# A nanobody against a Clostridium sensor histidine kinase

The target, a Clostridium sensor histidine kinase or possibly one domain of it: MNNIQELIHTLRAQRHDFNNHISCIYGLLKTGEINVAKEYSEKLASKTSEINTILNIDIPIIAALLNFKLSIAKERKIELYIDINLPKDIKIDPVNISILLGNALDNAIEACENIADGNKFIRIKMYIEKVHLIIKITNTTNRAKQEGTEEHKTTHPDKENHGFGLENINYIVNKYDGLIQIEEKENLFILNIALLIK

The starting nanobody, numbered sequentially along its chain: QVQLQESGGGLVQAGGSLRLSCAASGRISDFNRVGWYRQAPGKERELVATINRVDEADYADSVRGRFTIARDNAKNTVYLQMNSLNPEDTAVYYCNALKLVMETLEDYDYWGQGTQVTVSS

The two are predicted to dock like this:
Amino acid sequence: MNNIQELIHTLRAQRHDFNNHISCIYGLLKTGEINVAKEYSEKLASKTSEINTILNIDIPIIAALLNFKLSIAKERKIELYIDINLPKDIKIDPVNISILLGNALDNAIEACENIADGNKFIRIKMYIEKVHLIIKITNTTNRAKQEGTEEHKTTHPDKENHGFGLENINYIVNKYDGLIQIEEKENLFILNIALLIK
Amino acid sequence: QVQLQESGGGLVQAGGSLRLSCAASGRISDFNRVGWYRQAPGKERELVATINRVDEADYADSVRGRFTIARDNAKNTVYLQMNSLNPEDTAVYYCNALKLVMETLEDYDYWGQGTQVTVSS
Repeated sequence: MNNIQELIHTLRAQRHDFNNHISCIYGLLKTGEINVAKEYSEKLASKTSEINTILNIDIPIIAALLNFKLSIAKERKIELYIDINLPKDIKIDPVNISILLGNALDNAIEACENIADGNKFIRIKMYIEKVHLIIKITNTTNRAKQEGTEEHKTTHPDKENHGFGLENINYIVNKYDGLIQIEEKENLFILNIALLIK
Repeated sequence: QVQLQESGGGLVQAGGSLRLSCAASGRISDFNRVGWYRQAPGKERELVATINRVDEADYADSVRGRFTIARDNAKNTVYLQMNSLNPEDTAVYYCNALKLVMETLEDYDYWGQGTQVTVSS
């Protein structure tokens, strides 16, 4: 059995199934079948019954993304600390912010899963400071460094395959005239993001 | 301290073209957004064109379709190609660069000294 060929076929099938699911949800919403769309989406996510940590988010796509990613983190026994305070009229494309957060949380979850010994946690802080949206995501990691101060700070993906998630984040950051700063301390990875909100 | 130096201005007949260049003393890629503004006599400085780090450009309505902004990170230069010039385009053109500083969360604007563009009929 060729494991590489099987993986490729599986990924392609998953992509097609995803598109079909999105089309079904869209169709149900367009015809006013809101409760059916909700139930269908809940079955696909298998996590909606535990929406209990996100009460101050008036942006539905962000709330949905966070519930999904945080449910995965909970299943992986990763402690979650959420401090999100965003106005509902924030001027940012919900799709772009969802891509940014999704990639950042995927990276954080993956880093926590690679920890052999020690605490696993993710801390998310989001708020508005003047004309900027501030996003700070902290997670535990195995990447111990020489000192508590960062020696090697990077704002660029160093490899195309490893950098797809960070590259997507950096693209969104640059689209919003923002900054991204990565700090690595002992066993912590800290992603700091500022986006200009018009 | 970042310095911006414009070049390429001058006198041109209506319908003609000019290409403005702005050279930065630092890395142009360090700026979140770079662009061009202009100021005609007796008027306020107005936006002409800007371009962000992902090469998305924004143009004033009065120049859309006639002007093109481009950035060359390797040469630390931003360009403004101006075509189909008319006398209303006469102004001093200023290079602008915007930099966000993470530690203060403040946006800093840097300006060149300007280059004169004069379009005669």

All structures and binding effects here were predicted computationally, and none was measured.

## The target's Asp177 loop and neighbouring strands

The first design carried R33H in CDR1. Arg33 lay against the target's Asp177 and formed a salt bridge with it, despite the like charge of target Lys198 nearby. Predicted binding was greatly reduced, and the starting nanobody remained the incumbent, the best design so far. No reliable pose emerged, probably because histidine, shorter and mostly neutral, could not sustain the ion pair.

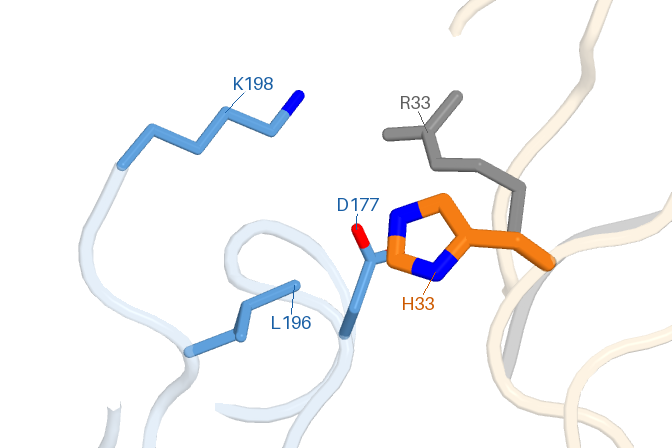
R33H overlaid on the earlier pose, with the old side chain gray, the new one orange and target Asp177, Leu196 and Lys198 blue. Each close-up shows one of several predicted models, with close polar atoms joined by dashes; a bond that most other predictions lack is treated as absent in the text.

L100H changed a CDR3 leucine that rested on target His132, Gly178 and Leu179. A large predicted loss followed, and the mutation was dropped. The complex could not be modelled with confidence, suggesting that this partly hydrophobic patch was a poor home for a polar ring.

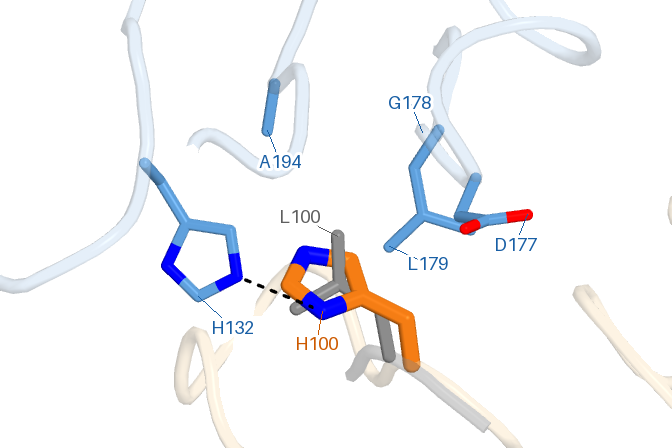
L100H near target His132, Gly178 and Leu179.

In CDR2, N52D replaced an asparagine that only grazed target Asn174, Lys175 and Asp177. Predicted affinity decreased sharply, so Asn52 stayed. The variant had no dependable placement. Although aspartate has nearly the same shape, its charge would likely be repelled by the target's Asp177.

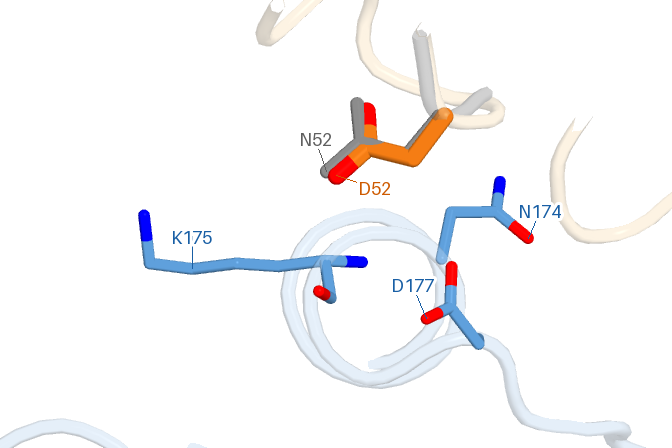
N52D overlaid on the earlier pose, beside target Asn174, Lys175 and Asp177.

L100I/E106Q altered the leucine on the target's His132 patch and a CDR3 glutamate that brushed target Lys130. The modelled interface deteriorated severely, and neither mutation was kept. The pose became uncertain. Isoleucine branches close to the backbone and may have fitted badly, but the paired change left the cause unresolved.

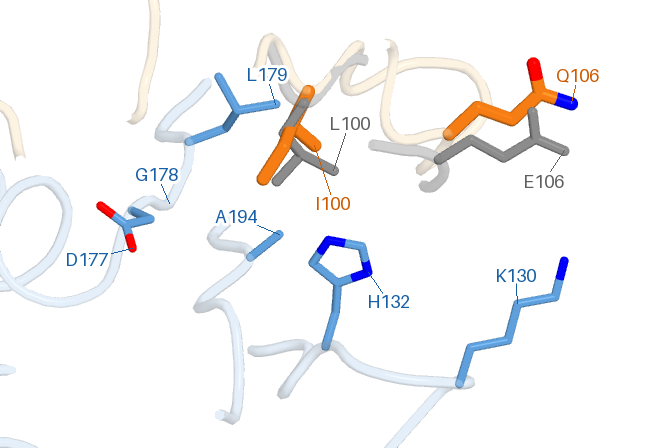
L100I/E106Q with target Lys130, His132 and Leu179.

## The target's helix and strand face

E56W/L105E changed both sides of the interface. Glu56 in CDR2 formed a salt bridge with target Lys175, while Leu105 in CDR3 leaned on target Glu129 and Ile134. Predicted binding was reduced, and the pair was discarded.

Trp56 lay along the target's helical Tyr171, Asn174 and Lys175. Glu105 gained a hydrogen bond to target Tyr127 and a salt bridge to target Lys136, but sat near the like-charged Glu129. Elsewhere, the binder's Asn52 and Leu98 gained contacts while Arg53 lost its hold on target Asn174. Repulsion and lost interactions may have outweighed the additions.

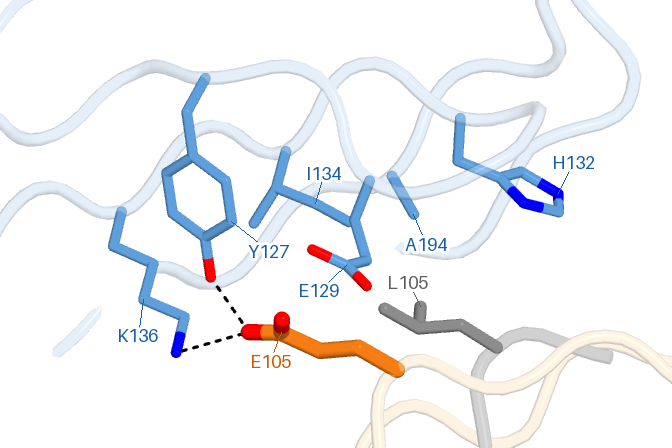
L105E among target Tyr127, Glu129, Ile134 and Lys136.

## Contacts from CDR1 and CDR3

N32Q lengthened a CDR1 residue that touched target Asp177 and hydrogen-bonded to the backbone of Asp177 and Gly178. The mutation was predicted to boost binding, and this design became the incumbent. Gln32 kept only the Gly178 bond but nestled against both residues, and the binder's Asn52 gained a bond to the backbone of target Lys175. The extra methylene probably let the amide sit more comfortably on the loop.

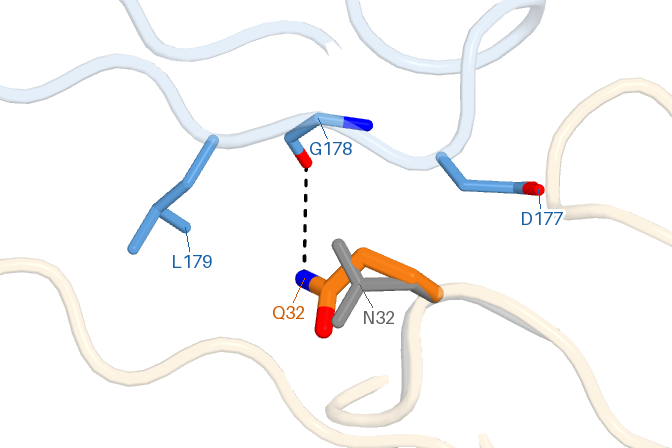
N32Q beside target Asp177, Gly178 and Leu179.

L105T placed a smaller, polar residue where leucine met target Glu129 and Ile134. Predicted binding was essentially unchanged, so the incumbent stood. Thr105 retained both contacts, hydrogen-bonded to Glu129 and reached target His132 through a backbone hydrogen bond. These polar interactions may have compensated for the smaller hydrophobic surface.

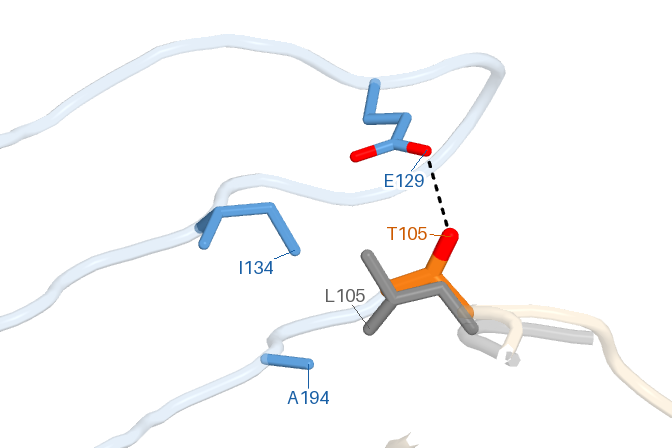
L105T with target Glu129, Ile134 and Ala194.

E106K reversed the charge of Glu106, which in the incumbent formed a salt bridge with target Lys130. Predicted affinity held about level, and the mutation was not adopted. Lys106 made no lasting contact, so the bridge apparently contributed little, as is common for ion pairs exposed to water.

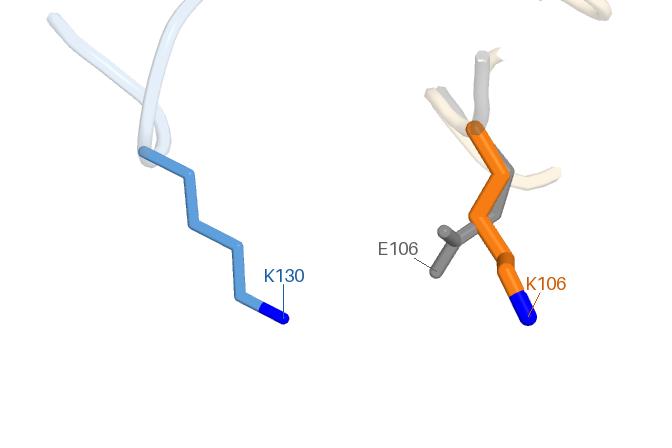
E106K near target Lys130.

M102W/E103T changed adjacent CDR3 residues. Met102 spread across target Leu179, Ile180, Gln181, Asn192, Ile193 and Ala194, whereas Glu103 scarcely reached Gln181. The result was a predicted loss, and both were set aside. Trp102 hydrogen-bonded to Gln181 but no longer touched Ile180, and Thr103 had no stable partner. Flexible methionine may follow these strands better than a rigid ring, though neither mutation was tried alone.

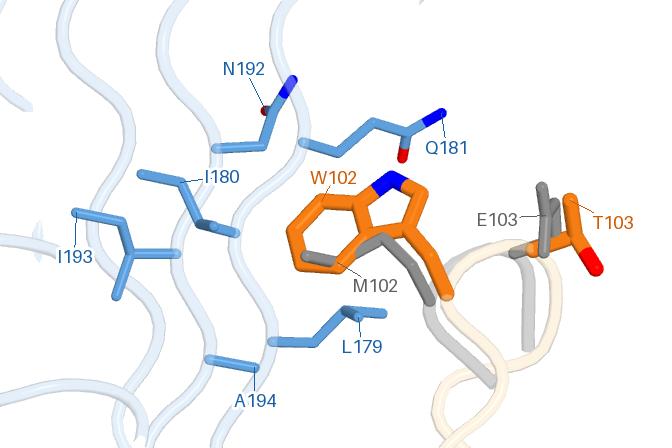
M102W/E103T against target Leu179, Gln181, Asn192 and Ala194.

## CDR2 and the target's loop

N52Q extended the asparagine that now bonded to the backbone of target Lys175. The modelled interface deteriorated, and Asn52 was retained. The binder shifted, with Gln52 bonding to target Asp177 and touching Leu196. Its Arg53 and Val54 also engaged Asp177, while Gln32 left the loop for target His132. The longer amide seemed to favor a new position at the expense of the CDR1 contacts.

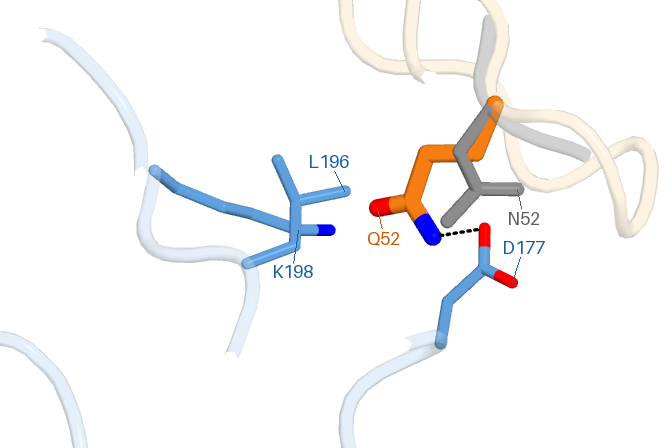
N52Q with the old binder overlaid on the new pose, near target Asp177, Leu196 and Lys198.

## CDR3 around target His132

K99R/D107I replaced Lys99, which had no persistent target contact, and Asp107, which hydrogen-bonded to target His132. The pair was predicted to diminish binding greatly and was rejected. No trustworthy pose was obtained. Isoleucine's side chain cannot make that hydrogen bond, a plausible cause, but Arg99 could also have disturbed CDR3.

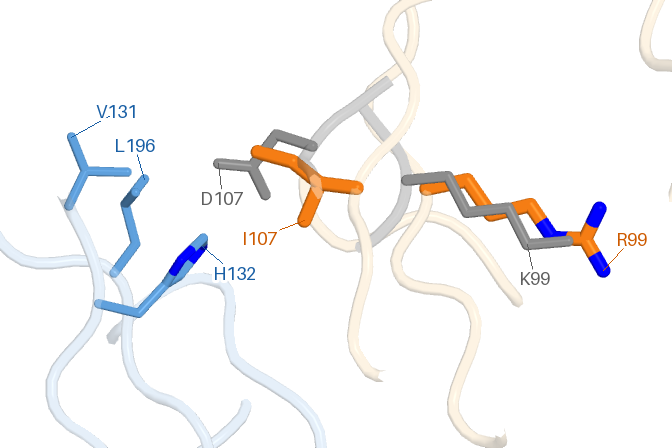
K99R/D107I overlaid on the earlier pose, with target Val131, His132 and Leu196.

L100F/L105T revisited the leucines at 100, on target His132, Gly178 and Leu179, and at 105, on target Glu129 and Ile134. Predicted affinity increased, and both mutations entered the incumbent.

Phe100 kept His132 and Leu179 and exchanged Gly178 for target Ala194. Thr105 touched only Glu129, and the binder's Asn52 lost its backbone bond. Because L105T alone had been neutral, phenylalanine was the likelier source of the gain. Its flat, nonpolar ring presumably covered the patch better than leucine, without histidine's polarity.

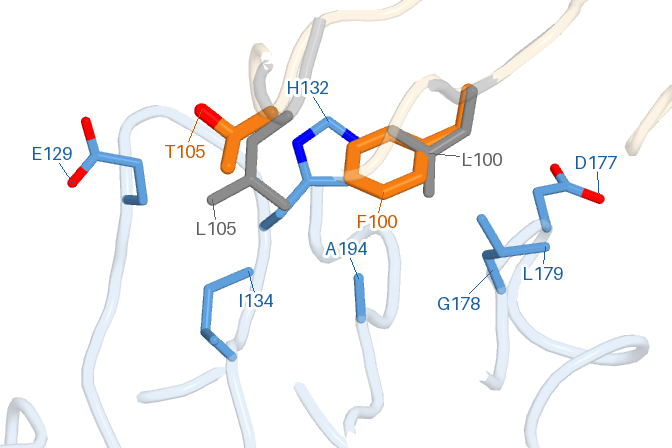
L100F/L105T among target Glu129, His132, Ile134, Leu179 and Ala194.

## CDR1 on the Asp177 loop

R33H was tried on the new incumbent, where Arg33 still formed its salt bridge with target Asp177. The predicted loss was large, and arginine stayed. Again the pose was unreliable, suggesting that the changes elsewhere could not substitute for this charge pair.

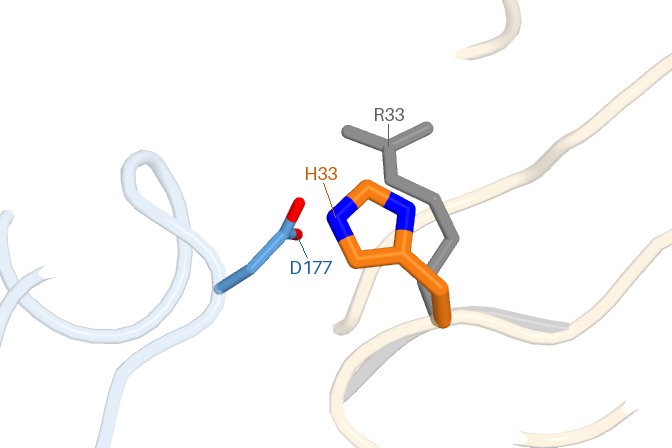
R33H overlaid on the earlier pose, beside target Asp177.

Q32N shortened the glutamine that lay on target Asp177 and Gly178 and bonded to the Gly178 backbone. Predicted binding was reduced, so Gln32 was kept. Asn32 recovered its bond to the Asp177 backbone but gave up packing against Gly178. In both backgrounds, fit seemed to matter more than an additional hydrogen bond.

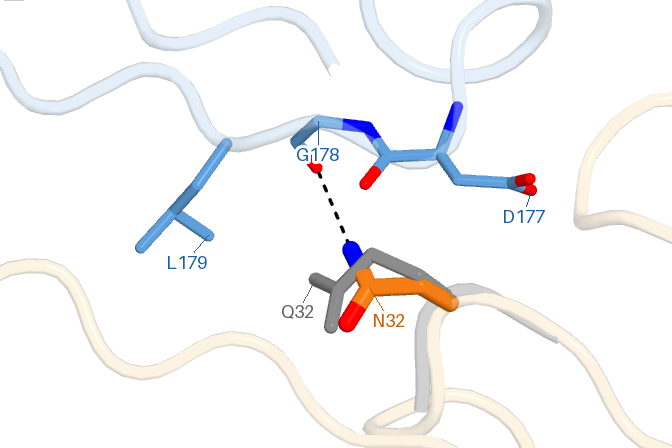
Q32N with target Asp177, Gly178 and Leu179.

## CDR2 and CDR3 along the helix and strands

R53Y/F100W changed Arg53, which touched and hydrogen-bonded to target Asn174, and Phe100, seated on target His132, Leu179 and Ala194. Predicted affinity decreased steeply, leaving the incumbent in place. The binder could not be positioned with confidence. Tryptophan may have overfilled the patch, or tyrosine may have broken the helix contact.

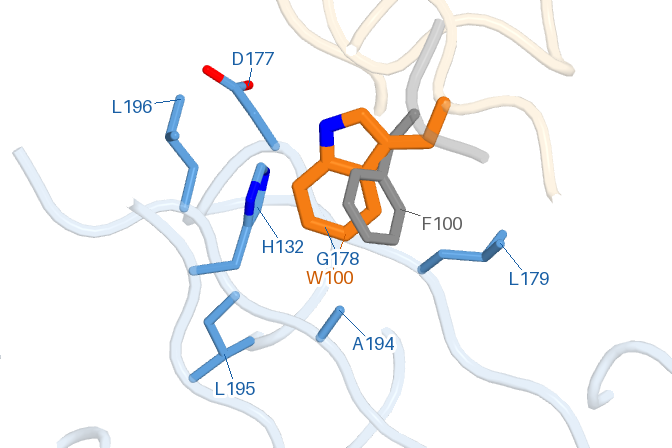
F100W overlaid on the earlier pose, near target His132, Leu179, Ala194 and Leu196.

L98K put a charge into CDR3 at a leucine with no consistent target contact. Predicted binding was improved, and the design became the incumbent. Lys98 did not engage the target steadily either, so the contacts offered no explanation.

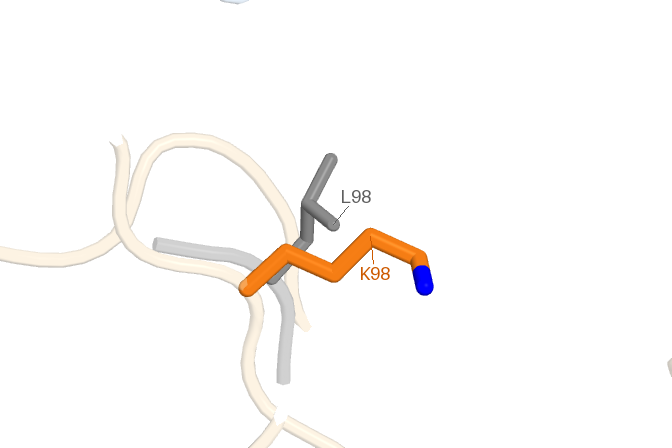
L98K, with no target residue close enough to be drawn.

E56D shortened the glutamate that lay against target Lys175 and paired with its charge. Predicted binding was about the same, and Glu56 remained. Asp56 hardly reached the lysine, but the binder's Asn52 gained hydrogen bonds to target Asp177 and the backbone of Asn174 and Lys175, perhaps offsetting the lost bridge.

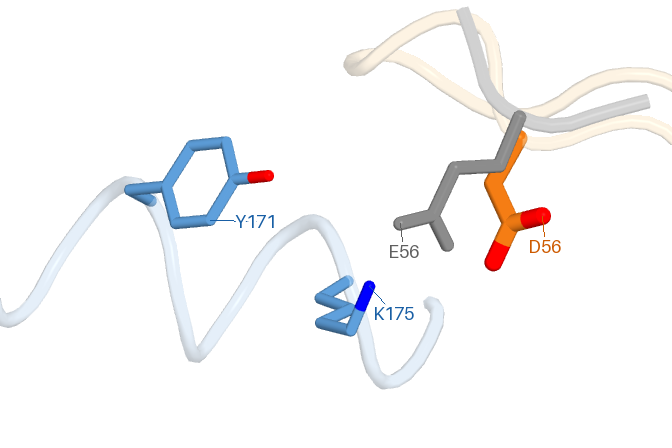
E56D beside target Tyr171 and Lys175.

## What this target wants from a binder

The best design carried N32Q/L98K/L100F/L105T. Its interface was modelled with confidence, and its predicted gain over the start was large.

Its sequence: QVQLQESGGGLVQAGGSLRLSCAASGRISDFQRVGWYRQAPGKERELVATINRVDEADYADSVRGRFTIARDNAKNTVYLQMNSLNPEDTAVYYCNAKKFVMETTEDYDYWGQGTQVTVSS

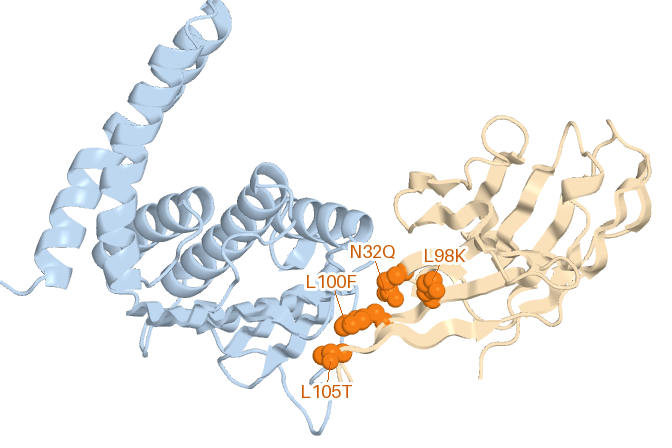
The whole final complex, with the target pale blue, the binder pale orange and side chains that differ from the start as orange spheres.

At the target's Asp177–Gly178 loop, the predictions favored a long, positive arginine at binder position 33, glutamine at 32 and a short, neutral asparagine at 52. On the target's strands, they favored a nonpolar phenylalanine ring at 100 over His132, Leu179 and Ala194. Flexible Met102 and hydrogen-bonding Asp107 looked worth preserving, as did Arg53 on the target's helix, although each was changed only in a pair. The binder's Val54 also lay on that helix but was never varied.

Binder positions 56, 105 and 106 each tolerated a single substitution, and lysine at 98 was preferred for reasons the contacts did not reveal. The predictions argued against histidine at 33 or 100, against aspartate or glutamine at 52 and, less certainly, against isoleucine at 100 or tryptophan at 100 or 102. Overall, they favored keeping the charge pair with target Asp177 and fitting the neighbouring surface closely, while extra hydrogen bonds alone did not ensure a predicted gain.